Engineer: The target is an archaeal phosphomethylpyrimidine kinase / phosphomethylpyrimidine phosphate kinase: MTGTAPDPQTPPYALTIASSDSGGGAGIQADLKTMTRLGVYGGSVIVAATAQNTRGVEGSHVLPTESIRAQYEAVADDFDIAAVKLGMLATVEAVETVADCLADYDGPVVLDPVMVATSGDRLLDEDAVDAYDALFAQATLVTPNADEAEALTGVFPDSPAPVSEAADWFFDRGADAVLLKGGHVATDGDTVVDTLVTSTETTTFVNPRIDATATHGSGCTLSSAVTARLARGDDLTDAVRHGIEFTRATLAEPADVGEGAGSVNHLVGVGDGWTPDES

The starting design is a 67-residue minibinder: SLELDVQWAFEELRANNAKTLFEVEKDGNYLGIFKYIKDGLLIIYIIEKIGLGWYVTIIRIPLKDLQ

Predicted structure:
Amino acid sequence: MTGTAPDPQTPPYALTIASSDSGGGAGIQADLKTMTRLGVYGGSVIVAATAQNTRGVEGSHVLPTESIRAQYEAVADDFDIAAVKLGMLATVEAVETVADCLADYDGPVVLDPVMVATSGDRLLDEDAVDAYDALFAQATLVTPNADEAEALTGVFPDSPAPVSEAADWFFDRGADAVLLKGGHVATDGDTVVDTLVTSTETTTFVNPRIDATATHGSGCTLSSAVTARLARGDDLTDAVRHGIEFTRATLAEPADVGEGAGSVNHLVGVGDGWTPDES
Amino acid sequence: SLELDVQWAFEELRANNAKTLFEVEKDGNYLGIFKYIKDGLLIIYIIEKIGLGWYVTIIRIPLKDLQ
Repeated sequence: MTGTAPDPQTPPYALTIASSDSGGGAGIQADLKTMTRLGVYGGSVIVAATAQNTRGVEGSHVLPTESIRAQYEAVADDFDIAAVKLGMLATVEAVETVADCLADYDGPVVLDPVMVATSGDRLLDEDAVDAYDALFAQATLVTPNADEAEALTGVFPDSPAPVSEAADWFFDRGADAVLLKGGHVATDGDTVVDTLVTSTETTTFVNPRIDATATHGSGCTLSSAVTARLARGDDLTDAVRHGIEFTRATLAEPADVGEGAGSVNHLVGVGDGWTPDES
Repeated sequence: SLELDVQWAFEELRANNAKTLFEVEKDGNYLGIFKYIKDGLLIIYIIEKIGLGWYVTIIRIPLKDLQ
């Protein structure tokens, strides 16, 4: 998995634009860990800082839009950004600012359409959805899970026709491709089905369900893994396949840290050959 | 089971009298490439087993776009 990484002296650079998770299991922390594990030099634009651990979120602070823009401009001025991942953007104003920043960006953009439920509300209002239109138009790939797809499109993608219908909603808004995560094409519940839809092809990834309760960070890990693989020059289908494989590895051996719910393990496989030499 | 979850693809190929372009099984992995024509479309299936996962890619090409 990680043994085919780029030259660590000249890695590709990828950017995550998302919110911070102080506990480290999700957010830009998961994105940067994932990019590093996949041989990609990751940078970040912090939209919001959350005070968060394995037991919950104690607070958040959304940065001023001028600060978000300043971070992006500093990165764009100095680095050749090979791919961009968009995560939780918190507010309409932040979404609009990020869209403005990316207007001149020509590389791959992976949009994880994270539905912020700070009030416990799982539905975006019409102003929030409208603000996302510019980001959908920029997206090389949008990566909704089944619940997010239903919230955005009105269609739960549980079989081939609804999958196609949900994907068309994103295509109508200018997205190049959609990865619909989850949903059932199987009847017994022991598999996970992810579907990648482009204008010319559909790829269905059928994998055994990993019976994991420690899933914090899995969505961020998948979208940032795909971003990292695109930054390395993979075509889209290969990038998605490698992203799913990496994410599954992080779920299979979850991180046992903190006292709350567990997280995916970005250290999976690290150190298998390392032995300390003490005299 | 995983085999049952991809069985639909093989049933569709049989129902449409698909031609096998390539098929190999080695070391627990599988690759099959098939084609058929239906409703004005050239339809290509690529069915892969890699490790524990199955991947089914369906490519749909309007016949008018081939000429």

Where do they meet?

Analyst: The binder's fourth strand pairs with a target strand. Binder Trp54, Val56, Ile58 and Arg60 make backbone hydrogen bonds to target Val206, Thr204, Thr202 and Thr200, respectively. The binder's N-terminal end lies near target Thr191 and Val206. All structures and binding effects here come from computation, not measurement.

Engineer: Binder Tyr55 rests against target Phe205 and Arg241. Does the Tyr55Glu variant lose affinity?

Analyst: No, predicted affinity rises sharply, and this becomes the reference, the design that edits are made on and compared with. Glu55 keeps both contacts and adds a salt bridge to Arg241, which likely explains the gain.

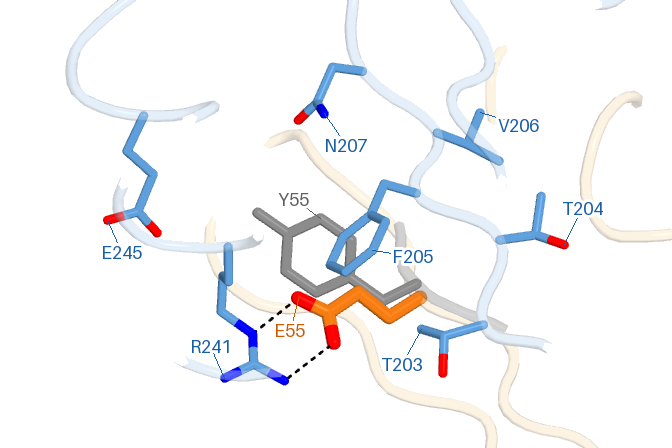
Tyr55Glu, with the old side chain gray, the new one orange and target residues, including Phe205 and Arg241, blue. These views use one predicted model apiece and draw its polar contacts as dashes; the description keeps to bonds found in a majority of the models.

Engineer: Binder Ser1 has a backbone hydrogen bond to target Asp188. Does Ser1Tyr leave binding unchanged?

Analyst: Yes, essentially, in the prediction, so the reference stays. Tyr1 finds no lasting contact, and binder Leu2 loses most of its packing, while binder Trp8 reaches target Thr204. The tip's contacts may be worth little.

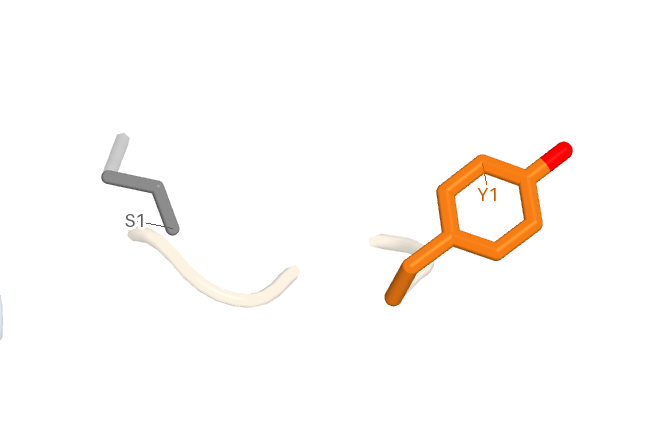
Ser1Tyr, with the old binder overlaid on the new pose and no target residue near enough to draw.

Engineer: Binder Glu55 touches target Phe205 and pairs with Arg241. After Glu55Arg, how well does the design bind?

Analyst: Less well, the prediction says, so Glu55 stays. Arg55 lies against target Thr203 and Phe205 but puts positive charge beside Arg241, probably turning attraction into repulsion. Binder Ser1 and Thr57 also lose their hydrogen bonds to the target.

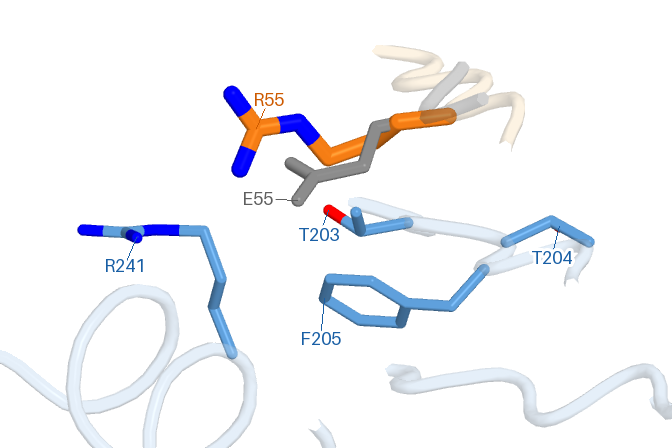
Glu55Arg beside target Thr203, Phe205 and Arg241.

Engineer: Binder Asp5 hydrogen-bonds to target Thr191, touches Val206 and sits near the like-charged Asp188. Does Asp5Asn cost affinity?

Analyst: No, modelled affinity is preserved, and the reference stands. Asn5 keeps the bond and the packing without the charge, which suggests the repulsion is minor.

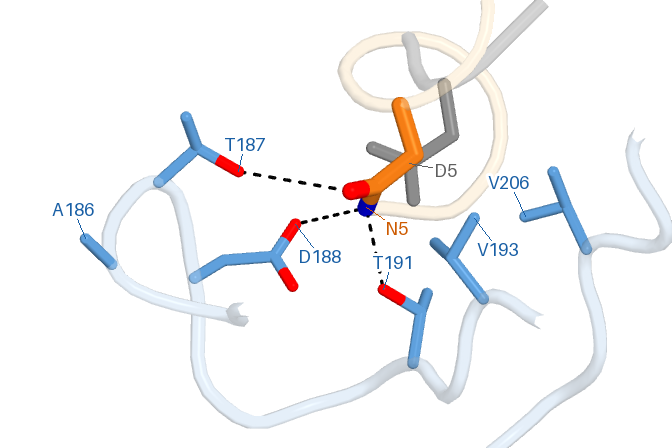
Asp5Asn among target Asp188, Thr191 and Val206.

Engineer: Back to binder Glu55, against target Phe205 and Arg241. Does Glu55Asp leave binding unchanged?

Analyst: No, computed binding goes down, and Glu55 is retained. Asp55 keeps the salt bridge and the Phe205 contact but no longer packs against Arg241. Binder Thr57 gains packing on target Thr203, while binder Arg60 loses its hydrogen bond to target Thr202. Glutamate's extra reach seems to matter alongside its charge.

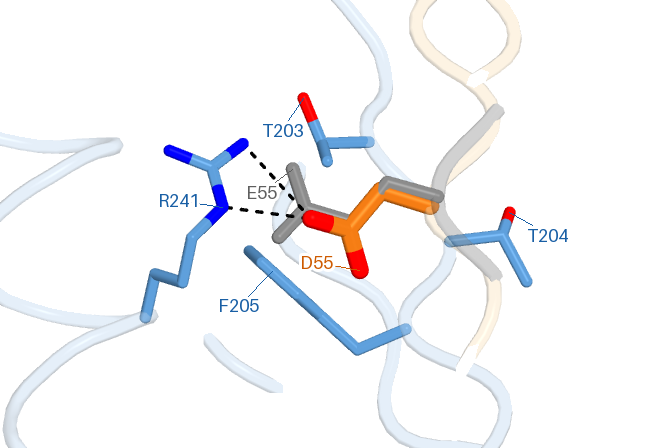
Glu55Asp with target Phe205 and Arg241.

Engineer: Binder Leu2 touches target Thr191, Val206, Asn207 and Pro208. How is binding after Leu2Phe?

Analyst: It is expected to be about as before, so Leu2 remains. Phe2 has no stable contact, and binder Ser1 loses its bond to target Asp188. Again, the tip appears dispensable.

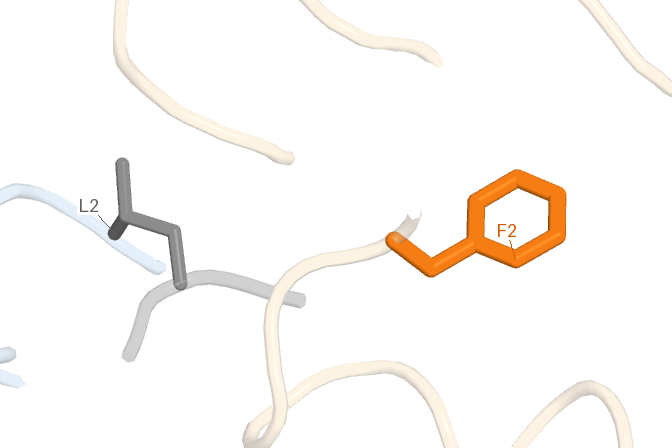
Leu2Phe, with the old binder superimposed on the new pose and no target residue within drawing range.

Engineer: Binder Leu52, in a loop, leans on target Pro208. Does the Leu52Met variant lose affinity?

Analyst: No, predicted affinity holds, as does the reference. Met52 also meets Pro208, apparently an even trade between hydrophobic side chains.

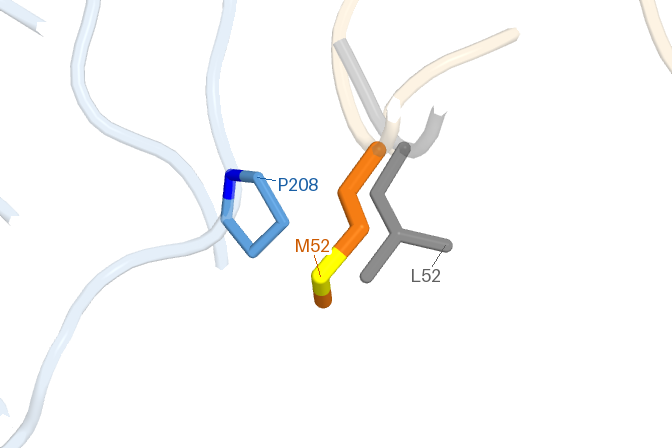
Leu52Met next to target Pro208.

Engineer: Binder Asp5, in the first helix, still bonds to target Thr191, near Asp188 and Val206. Does Asp5Pro leave binding unchanged?

Analyst: No, modelled binding goes up greatly, making this the new reference. Pro5 gives up the hydrogen bond and nestles against target Val185, Val193, Thr204 and Val206. Binder Glu3 now reaches target Thr191 and Val206 in place of binder Leu2, binder Trp8 meets target Ser159, and binder Ser1 loses its bond.

Since asparagine removed the charge without benefit, the gain probably comes from fitting a nonpolar ring into a valine-rich patch. Proline also tends to suit a helix's first turn.

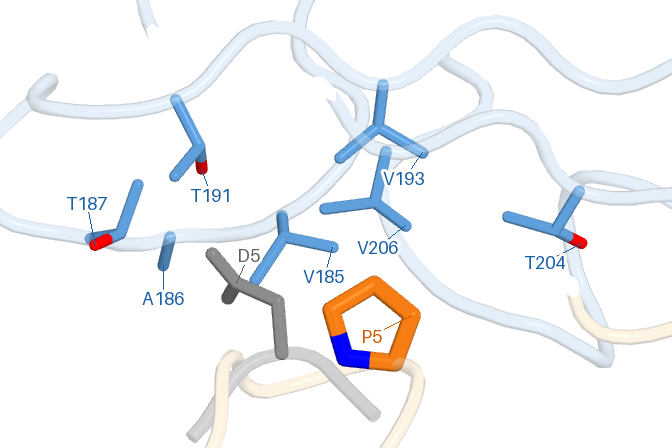
Asp5Pro among target Val185, Val193, Thr204 and Val206.

Engineer: Binder Arg60 pairs its backbone with target Thr200 and also hydrogen-bonds to Thr202. After Arg60Ala, how well does it bind?

Analyst: Less well, by prediction, so Arg60 is kept. Ala60 preserves the backbone pairing but loses the Thr202 bond, the likely cause of the drop.

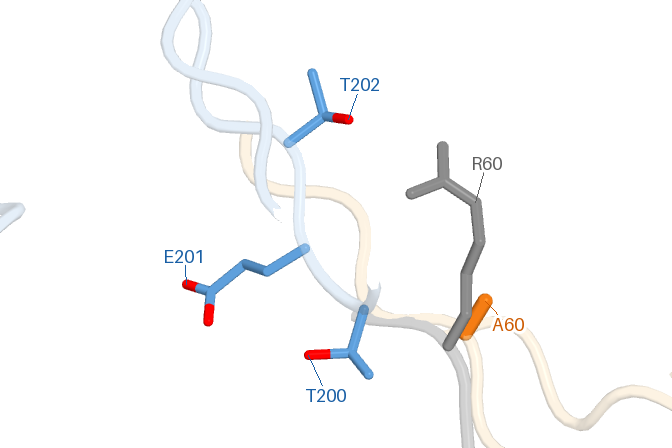
Arg60Ala opposite target Thr200, Glu201 and Thr202.

Engineer: Binder Glu3, just before the first helix, touches target Thr191 and Val206. Does Glu3Pro lose affinity?

Analyst: No, it gains predicted affinity and becomes the reference. Pro3 touches only Val206, so the contacts don't explain the gain. Proline may stiffen the loop in a shape suited to binding.

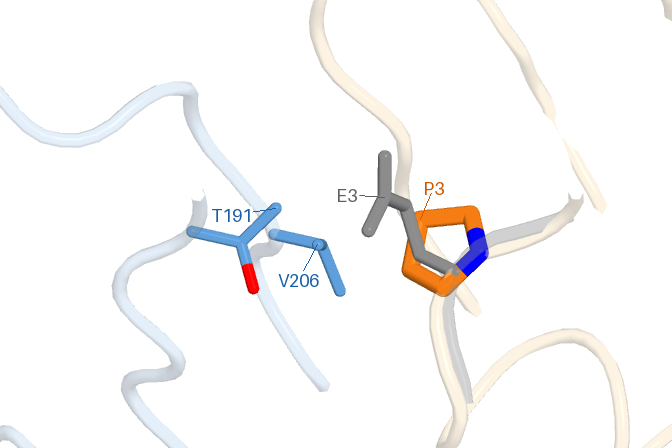
Glu3Pro near target Thr191 and Val206.

Engineer: Binder Ile59 lies against target Glu201. Does Ile59Lys leave binding unchanged?

Analyst: Yes, computed binding is much the same, and Ile59 stays. Lys59 touches Glu201 without forming a salt bridge, which may be why the opposite charge adds nothing.

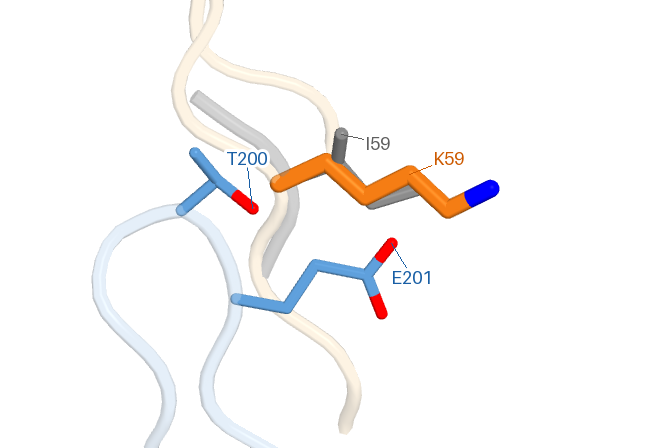
Ile59Lys beside target Thr200 and Glu201.

Engineer: Binder Leu4, in the first helix, touches target Ala186. How well does the design bind after Leu4Glu?

Analyst: About as well as before in the model, so this step is not carried forward. Glu4 instead touches and hydrogen-bonds to target His184, plausibly exchanging one modest contact for another.

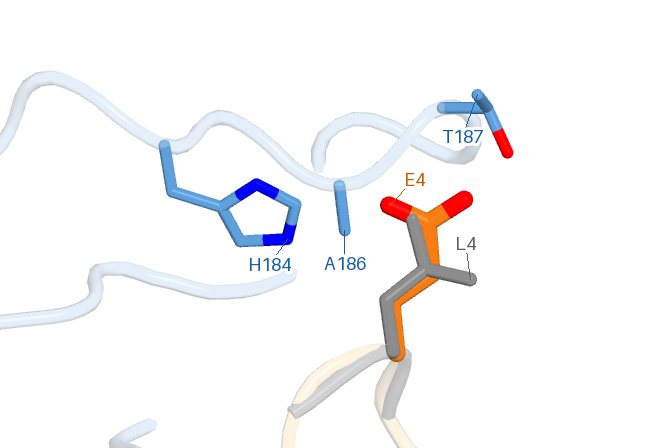
Leu4Glu with target His184, Ala186 and Thr187.

Engineer: Binder Lys26, on the first strand, has no persistent target contact. Does the Lys26Glu variant lose affinity?

Analyst: No, affinity is predicted to be preserved, and the reference is unchanged. Glu26 makes no lasting contact either, so the charge reversal is probably too distant to matter.

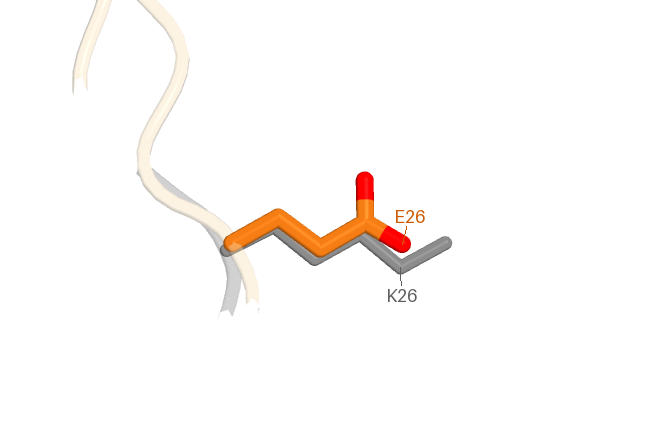
Lys26Glu, with no target residue close enough to show.

Engineer: Returning to binder Leu52 on target Pro208, does Leu52Phe leave binding unchanged?

Analyst: Yes, roughly, as modelled, so Leu52 remains. Phe52 meets the same proline, and its larger ring seems to find nothing more.

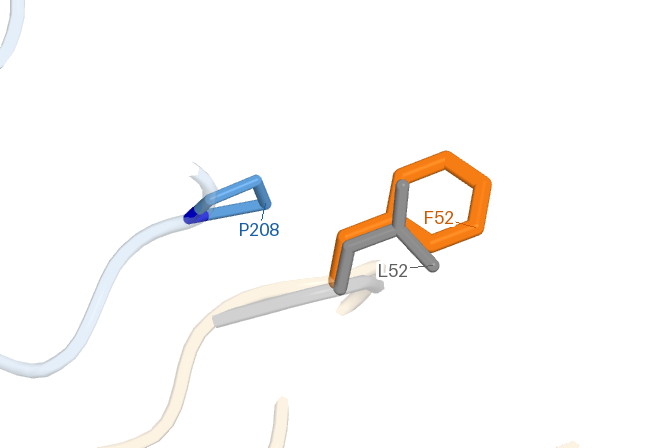
Leu52Phe alongside target Pro208.

Engineer: Binder Thr57, on the pairing strand, hydrogen-bonds to target Thr203. After Thr57Arg, how good is binding?

Analyst: It is expected to be about the same, and Thr57 stays. Arg57 replaces that bond with a salt bridge to target Glu201, and the two may be of similar value.

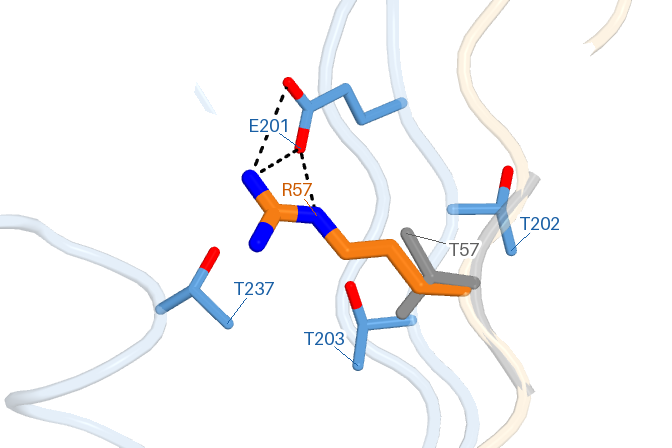
Thr57Arg near target Glu201, Thr203 and Thr237.

Engineer: Leu52Asp puts a charge where binder Leu52 meets target Pro208. Is affinity lost?

Analyst: No, computed affinity is about level, and the reference holds. Asp52 still touches Pro208. With leucine, methionine, phenylalanine and aspartate faring alike, this contact looks indifferent to side-chain chemistry.

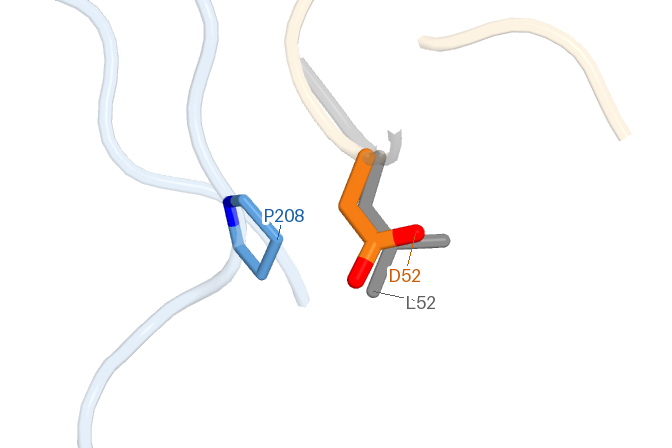
Leu52Asp beside target Pro208.

Engineer: Which design comes out best overall?

Analyst: Tyr55Glu + Asp5Pro + Glu3Pro, which has a confidently modelled interface and is predicted to bind far better than the start: SLPLPVQWAFEELRANNAKTLFEVEKDGNYLGIFKYIKDGLLIIYIIEKIGLGWEVTIIRIPLKDLQ

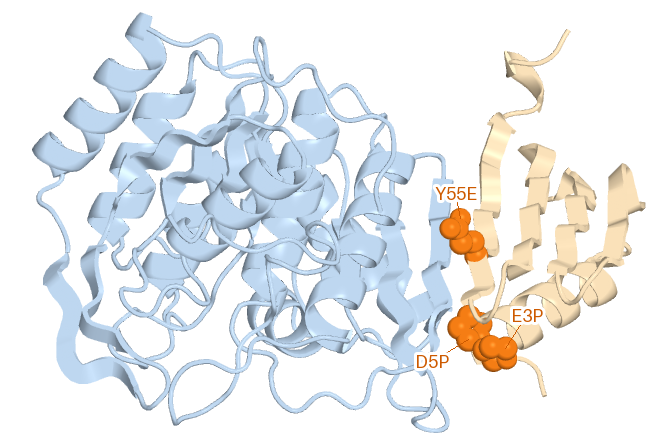
The whole final complex, with the target pale blue, the binder pale orange and the side chains from Tyr55Glu + Asp5Pro + Glu3Pro as orange spheres.

Engineer: What does this target want from a binder?

Analyst: The predictions favor a strand whose backbone, at binder positions 54, 56, 58 and 60, pairs along target Thr200 to Val206. On that strand, they favor glutamate at 55, negative and long enough to both pack and pair with target Arg241, and arginine at 60, bonding to target Thr202. Near the start of the binder's first helix, they favor proline at 5, against target Val193, Thr204 and Val206, and proline at 3, beside Val206.

Binder positions 1, 2, 4, 26, 52, 57 and 59 tolerate the edits tried, without predicted benefit. The choices to avoid are tyrosine, arginine or the shorter aspartate at 55, alanine at 60, polar aspartate or asparagine at 5, and glutamate at 3.